# Fitting a minibinder to a hydrophobic patch with an acidic rim

The site posed a problem of mixed chemistry: a binder had to cover a small hydrophobic patch while accommodating the exposed backbone groups and acidic side chains around it. The target was a DUF4303 domain-containing protein from Planctomycetia, and the starting design was a helical minibinder of 65 residues. All structures and binding effects described here were predicted by computer, and none was measured at the bench.

Target sequence: MLAPPNYDNLMPEIVDALTLHYRKWVAEHSGEKIYAYVIYPVPLIAAIGMSVLTEQGLKQVAWEYKTKHGYEQSLEQLAIDLRWSVADTPYCGDYLEIFDSVNERLEGMLSYVDSLEINDPAFDTHYETLESTLVRALNYFRLEVLGGATRLILYVDFGDMSDEDRLRFIKLCNTPEMVNWYLATNKKAS

Starting binder: MTKEEIEERIVERAVLIIESMPGPSRGGEKMAKHVVRMLASKNGLSFEDAWAKAKAKVEERKAAR

Structure prediction before any mutation:
């Protein structure tokens, strides 16, 4: 069994990566307005990247799905269905090299996780620590880097998480007014 | 672990990433590709070989379903 990872300075390292990624993204996508900026971890939080949601990107993916993938819904209905799909945005996983240092640390922590015995509570402690670190990084990023920007949803989305868990992360990173906007716009079509 | 065993774990990691990101998601592929590149480089393995195996494994698993 291995010793627990060193989590020291992980939050500020993530904030630095978010800052560089955000600035590079905005510089290269002049005129697009981000409505969500999402940390998108791979399974076991072995790596992170960003998913960037914009109205233009949403229209682009809806059009691509309609015209190139045979989806039957109207463009309007596709855009409603896709609005909060972080994996489908054209801007998922860009500039991932910015996260190389963070991701090397995260990958290195998997050997610790692999060393744990079945049902070891350290498993939950580790992932609660990582999840808390991601949430704290996003809250710091909003306040100290973005000057407390509103109408920008920040959260962590694991891709396969429940709607309840997604809402929990949304609530941890955003004001009640922003949460209400998310709820009003996250309507599933049937 | 041999390089072969390390490569197999990298491939399994990439398959898991792709399959955990549903739909015709280019983001899942981008994330998996980045992880394969990072891990292959760290372990002295060919990115191209590991990535080709990961993509083949995804297609194989789709066909089996």
């Amino acid at each position: 069994m291995l010793a627990p990872p060193n989590y020291d300075n992980l939050m500020p390292e993530i904030v630095d990566a978010l800052t560089l990624h955000y600035r590079k993204w905005v510089a290269e996508h002049s005129g697009e307005k981000i409505y969500a900026y999402v940390i998108y971890p791979v399974p076991l939080i072995a790596a992170i990247g960003m998913s960037v949601l914009t109205e233009q990107g949403l229209k682009q993916v809806a059009w691509e799905y309609k015209t190139k993938h045979g989806y039957e819904q109207s463009l309007e209905q596709l855009a409603i269905d896709l609005r909060w799909s972080v994996a489908d945005t054209p801007y998922c996983g860009d500039y991932l090299e910015i996260f190389d240092s963070v991701n090397e640390r995260l990958e290195g922590m998997l050997s610790y996780v692999d060393s744990l015995e079945i049902n070891d509570p350290a498993f939950d402690t580790h992932y609660e620590t990582l999840e808390s670190t991601l949430v704290r990084a996003l809250n710091y990023f909003r306040l100290e880097v973005l000057g407390g920007a509103t109408r920008l949803i920040l959260y962590v989305d694991f891709g396969d998480m429940s709607d309840e868990d997604r809402l929990r992360f949304i609530k941890l990173c955003n004001t009640p007014e922003m949460v209400n906007w998310y709820l009003a716009t996250n309507k599933k079509a049937s | 672990m041999t390089k072969e065993e390390i490569e197999e774990r990298i491939v399994e990691r990439a398959v898991l990433i792709i399959e955990s990101m549903p739909g015709p998601s280019r983001g899942g592929e981008k994330m998996a590709k980045h992880v394969v590149r990072m891990l292959a480089s760290k372990n002295g393995l060919s990115f191209e070989d590991a990535w080709a195996k990961a993509k083949a494994k995804v297609e194989e698993r789709k066909a089996a379903r």

The binder met the site with its first two helices and the loop between them. Each mutant was made from, and compared with, the best design at that point, called the parent. All substitutions were in the binder.

## 1. M31→A

M31, on helix 2, lay against the target's V42, I48, G49 and L96. In silico, cutting it back to alanine lowered affinity sharply, and the starting design remained the parent.

The mutant could not be placed on the target with confidence. A lone methyl group probably left empty the hydrophobic space that methionine had filled.

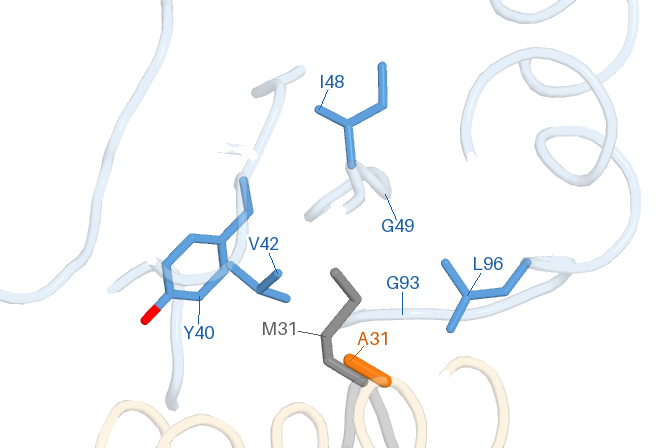
M31→A, with the old side chain in gray, the new one in orange, and target residues including V42, I48 and L96 in blue. Here and below, any dashes link polar atoms that lie close in one sampled model; the text counts only contacts that most of the models share.

## 2. S20→Q and M21→N

S20, at the end of helix 1, only grazed target P43, G159 and D160, while M21 in the loop rested on target Y40 and V42. Together the substitutions gave a binder predicted to be tighter, and it became the parent.

Q20 packed against target P43 and hydrogen-bonded to the backbone of P41 and F158. N21 hydrogen-bonded to target Y40 and touched A87. Binder G27 and K30 gained hydrogen bonds to the target backbone at A87 and C92, respectively, and M31 reached target Y40, although L16 eased away from P43. The two amides seemed to suit the polar edge of the patch, but their contributions could not be separated.

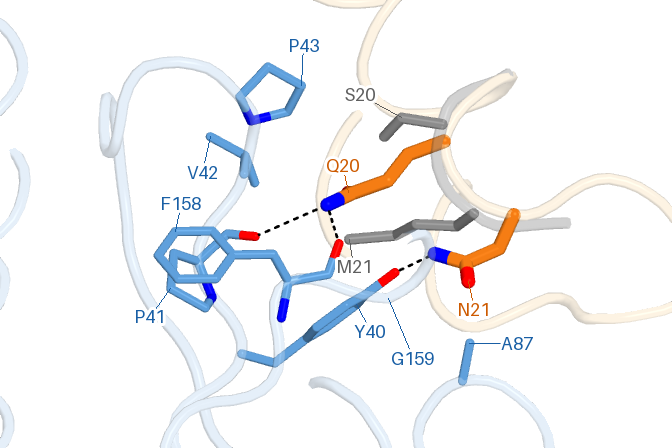
S20→Q and M21→N beside target Y40, P41, P43, A87 and F158.

## 3. R13→K and R26→P

Both arginines formed salt bridges, R13 on helix 1 with target E107 and R26 on helix 2 with target E64. When modelled, the double mutant fell far short of the parent and was dropped.

No reliable complex emerged. Proline removed a positive charge and may have distorted the start of helix 2, which made it the likelier culprit, though the shorter lysine could also have contributed.

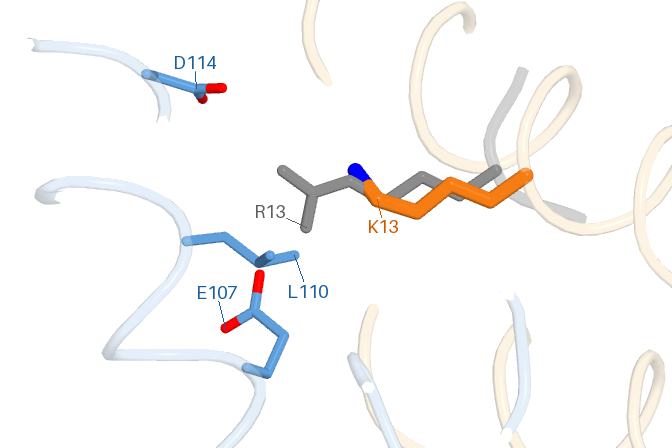
R13→K near target E107, L110 and D114.

## 4. R9→E and R13→L

Along helix 1, R9 paired with target D114 and R13 with target E107. The computed verdict on replacing both was detrimental, so the parent stood.

E9 found no stable partner, L13 only brushed target P43 and A46, and binder Q20 lost its packing against P43. Two salt bridges had gone, and a carboxylate near target D114 was plausibly repelled, but neither substitution could be blamed alone.

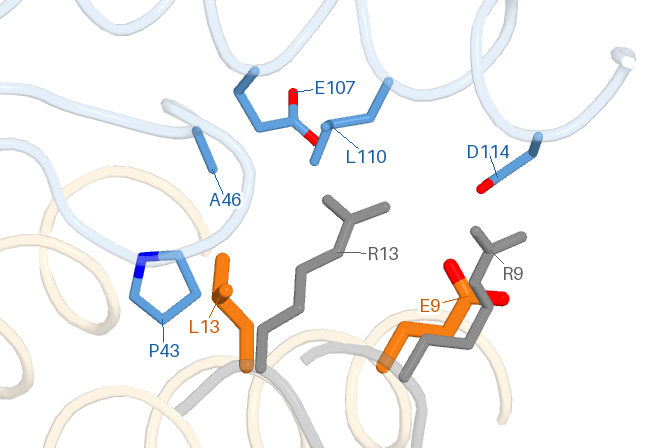
R9→E and R13→L with target P43, A46, E107 and D114.

## 5. R26→Y

R26, the salt-bridge partner of target E64, was changed on its own to tyrosine. In the calculation this lowered affinity, and arginine was retained.

Y26 lay against target V61, E64, T89 and P90 and hydrogen-bonded to E64. The broader contact apparently did not repay the loss of a positive charge on this acidic rim.

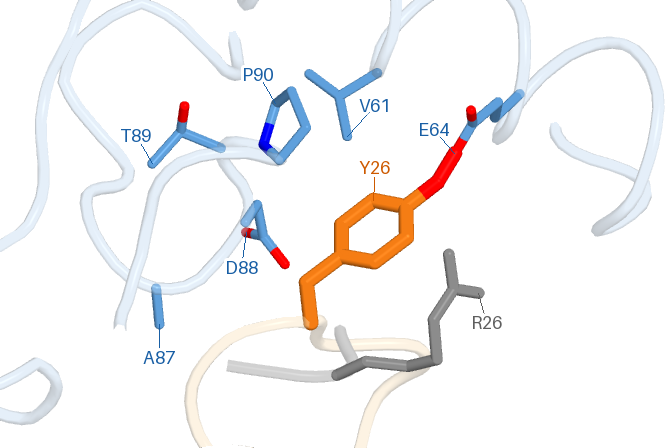
R26→Y among target V61, E64, T89 and P90.

## 6. L16→F

L16, on helix 1, made only glancing contact with target P43. Phenylalanine there was predicted to make a much looser binder and was not kept.

The mutant had no dependable binding geometry. The rigid ring may have crowded the interface, but leucine's sparse contacts did not explain so large a loss.

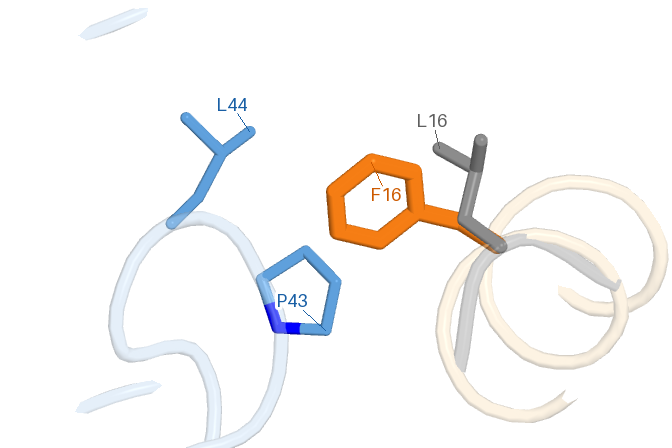
L16→F laid onto the parent's pose, beside target P43 and L44.

## 7. P24→Y

P24, in the binder's loop, sat against target Y65 and H69. Assessed computationally, the tyrosine mutant underperformed the parent and was set aside.

Despite its size, Y24 merely skimmed target Y65, and a new contact between binder M38 and target E104 did not compensate. Proline's compact ring probably fitted these aromatic residues better and may also have steadied the loop.

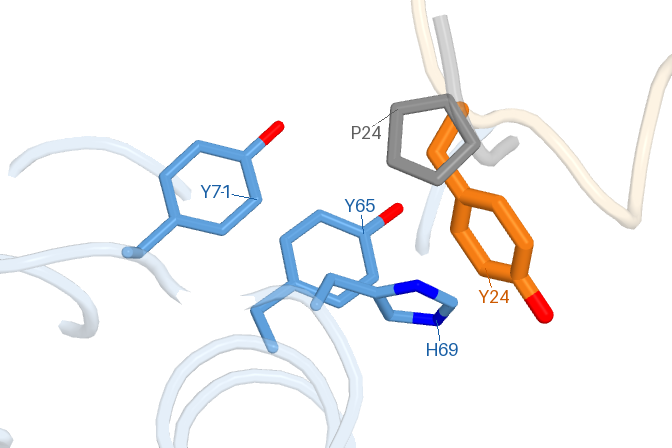
P24→Y near target Y65, H69 and Y71.

## 8. N21→M and R26→D

N21 hydrogen-bonded to target Y40 and touched A87, while R26 paired with target E64. Restoring methionine alongside this charge reversal was predicted to be detrimental, and the parent was unchanged.

M21 returned to target Y40 and V42, and D26 made no lasting contact. Binder S25 and H34 picked up contacts, but R9 lost its bridge to target D114, Q20 its bond to target F158, and P24 its packing against target H69. An acid facing E64 and the loss of the bond to Y40 were both plausible costs.

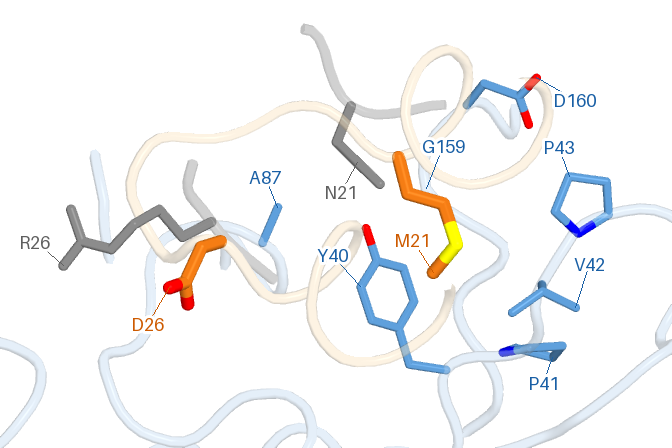
N21→M and R26→D, with target Y40, V42, P43 and A87.

## 9. R13→K and K30→M

R13 paired with target E107. K30, on helix 2, formed a salt bridge with target D94, touched G93 and hydrogen-bonded to the backbone of C92. In silico the two substitutions reduced affinity, and neither was carried forward.

The binder adopted a different pose, with K13 against target D88 and bonded to the T89 backbone, and M30 on target V42, A46 and A47. Losing the polar contacts of K30 may have freed it to shift, although the pair left the cause unresolved.

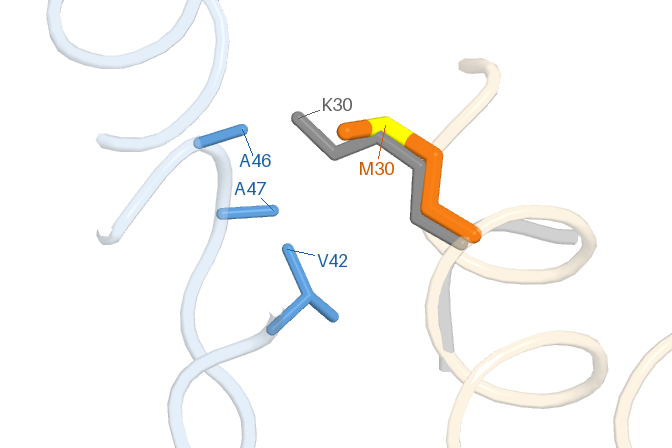
K30→M with target V42, A46 and A47, the parent laid onto the new pose.

## 10. N21→I

Here N21, which bonded to target Y40 and rested on A87, was replaced alone. Isoleucine was expected to bind far more loosely, so asparagine stayed.

I21 held no consistent contact with the target. It could not hydrogen-bond to the tyrosine hydroxyl, and its β-branched shape may have fitted the loop poorly.

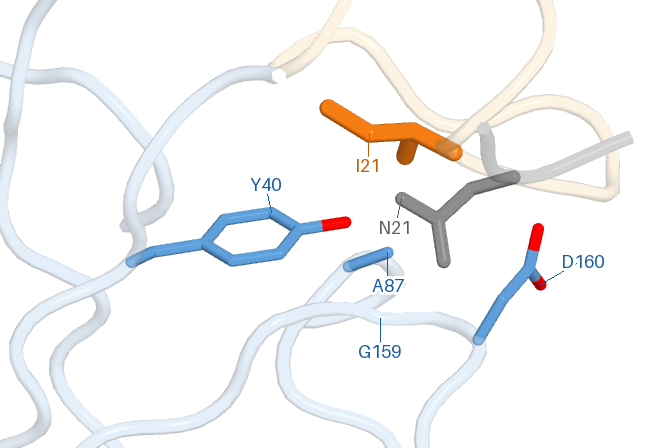
N21→I near target Y40, A87, G159 and D160.

## 11. M31→V

In this parent, M31 contacted target Y40, V42, I48, G49 and L96. The modelled valine mutant performed far below the parent and was discarded.

As with alanine, no convincing complex formed. Hydrophobicity alone appeared insufficient, and the position probably needed methionine's length and flexibility to reach into the patch.

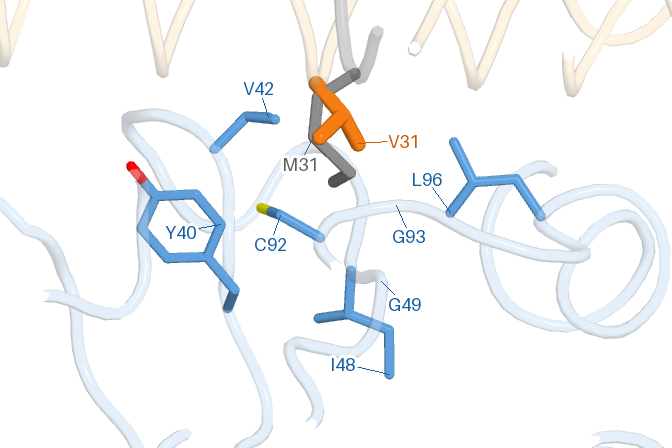
M31→V among target Y40, V42, I48, G49 and L96.

## 12. Q20→E and K42→Y

Q20 touched target P43 and bonded to the backbone of P41 and F158, whereas binder K42, on helix 2, had no regular partner. The prediction for this pair was strongly detrimental, and the parent was kept.

The bound arrangement was too uncertain to interpret. Glutamate exchanged a hydrogen-bond donor for a negative charge near an acidic surface, a plausible liability, but the tyrosine could not be excluded as a cause.

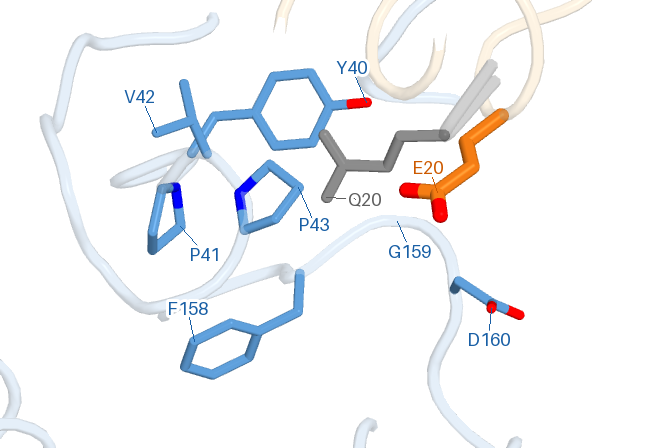
Q20→E beside target P41, P43, F158 and D160.

## 13. H34→N

H34, on helix 2, lay against target L96 and E97 and hydrogen-bonded to D100. By calculation, asparagine raised affinity, and this mutant became the parent.

N34 kept only the contact with target L96, while binder R37, one helical turn away, formed a salt bridge with target D100. The smaller side chain may have helped indirectly, by leaving that carboxylate available to the arginine.

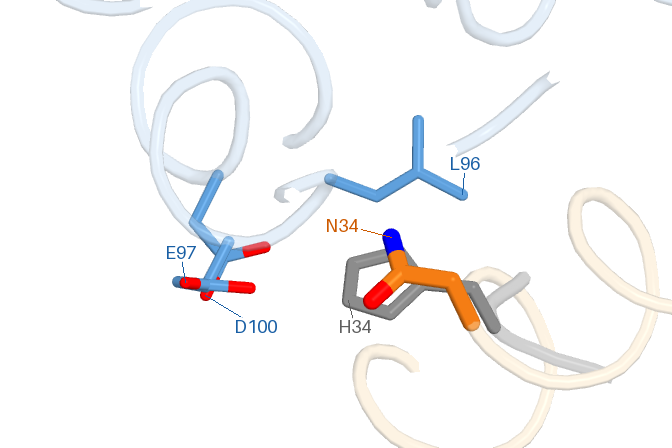
H34→N with target L96, E97 and D100.

## 14. D49→E

Binder D49 sat on helix 3 and had no persistent contact with the target. With glutamate, predicted binding was neither appreciably tighter nor looser, and the parent stayed.

E49 likewise engaged nothing on the target. Lengthening an acidic side chain away from the interface presumably changed little that mattered.

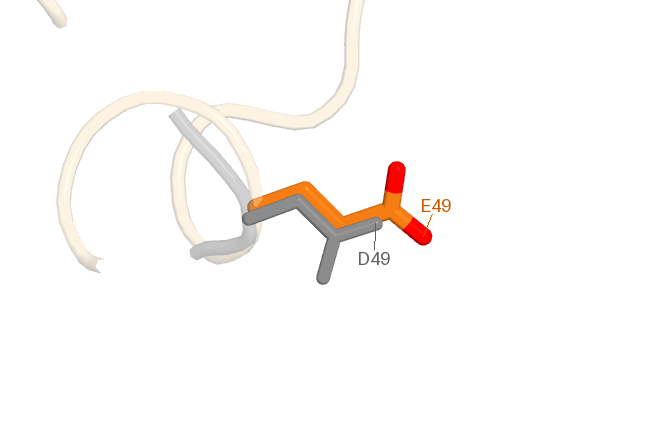
D49→E, with no target residue close enough to be drawn.

## 15. Q20→E

In the current parent, Q20 packed against target P43 and bonded to the F158 backbone. Assessed as a single substitution, glutamate was predicted to underperform the parent by a wide margin and was rejected.

E20 still touched target P43, but the backbone bond disappeared, and binder N21 lost its contact with target A87. Because glutamate and glutamine have nearly the same shape, the likely causes were the negative charge near target D160 and the missing amide donor.

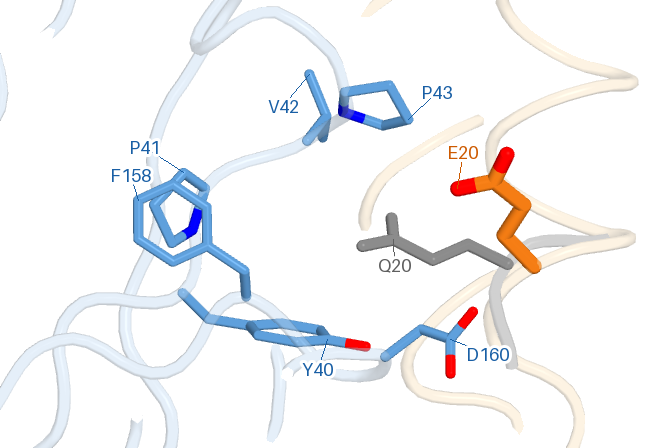
Q20→E near target Y40, P43, F158 and D160.

## 16. R13→L and N34→Y

R13 still formed its salt bridge with target E107, and N34 touched only target L96. The computed verdict was beneficial, making this double mutant the parent.

L13 settled against target P43. Y34 packed against target L96 and N103 and hydrogen-bonded to D100 and N103. Binder I17 gained contact with target P43, and binder V35 with target V42. R37 lost its bridge to target D100, while binder K42 took over the pairing with E107.

Broader packing, with E107 still paired, probably explained the gain, though neither substitution was tested alone. R13→L had also appeared in an unfavorable pair with R9→E, a reminder that a double mutant says little about either half.

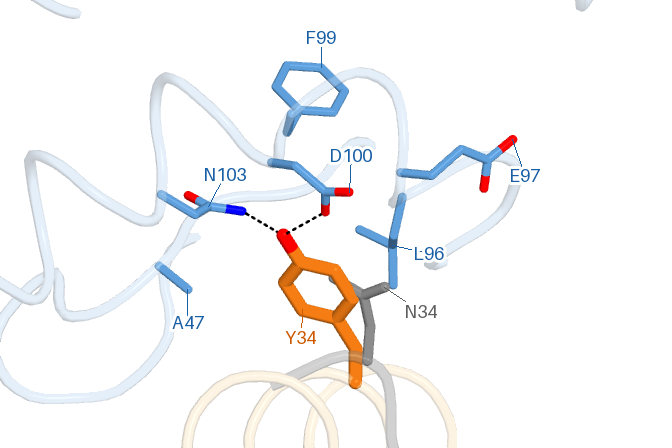
N34→Y among target L96, F99, D100 and N103.

## 17. M31→A and Y34→L

M31 covered target Y40, V42, I48, G49 and L96, while Y34 engaged target L96, D100 and N103. In silico, replacing both lowered affinity greatly, and the parent was retained.

No trustworthy pose was found. M31→A had been enough to produce this result in the starting design, so the effect of losing the tyrosine's ring and hydroxyl remained unknown.

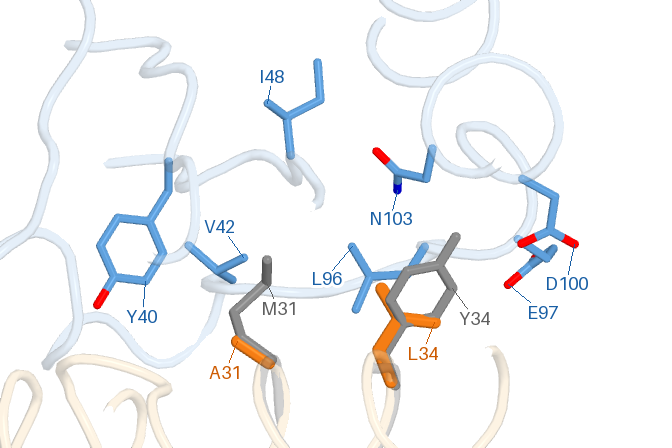
M31→A and Y34→L laid onto the parent's pose, with target V42, I48, L96, D100 and N103.

## The final design and what the target favored

The best design was mutant 16, which carried R13→L, S20→Q, M21→N and H34→Y relative to the start. It was predicted to bind far better than the starting design, with a confidently modelled interface.

Final binder: MTKEEIEERIVELAVLIIEQNPGPSRGGEKMAKYVVRMLASKNGLSFEDAWAKAKAKVEERKAAR

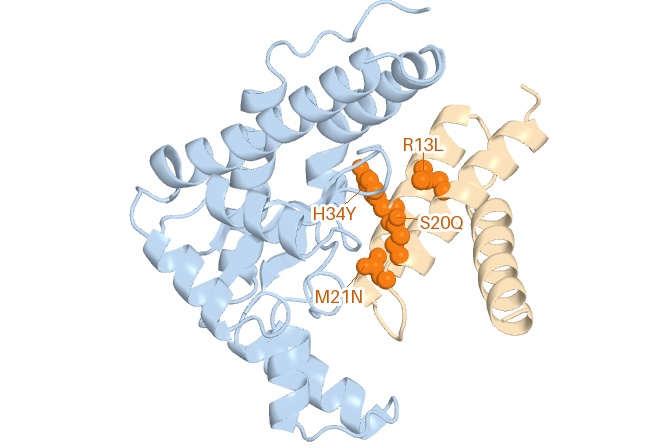
The final complex, with the target in pale blue, the binder in pale orange, and side chains that differ from the start as orange spheres.

The predictions favored a long, flexible hydrophobic side chain at binder position 31, where methionine covered the target's Y40, V42, I48, G49 and L96. Binder L13, I17 and V35 extended that packing over target V42 and P43. Position 34 accepted quite different residues: asparagine improved on histidine, and tyrosine, alongside L13, did better still while combining packing with hydrogen bonds.

At the edge of the patch, they favored neutral amides at binder positions 20 and 21, with proline at 24. N21 kept its bond to target Y40, whereas Q20 showed only packing in the final model, so its neutrality may have mattered more than any one hydrogen bond. Around the acidic rim, the preferred design placed positive charges at binder R9, R26, K30 and K42, opposite target D114, E64, D94 and E107, respectively.

The predictions argued most strongly against shortening binder M31, placing an acid at 20, isoleucine at 21 or phenylalanine at 16. They also disfavored tyrosine at 24 or 26 and, on the weaker evidence of double mutants, removing or reversing the positive charges at 9, 26 and 30.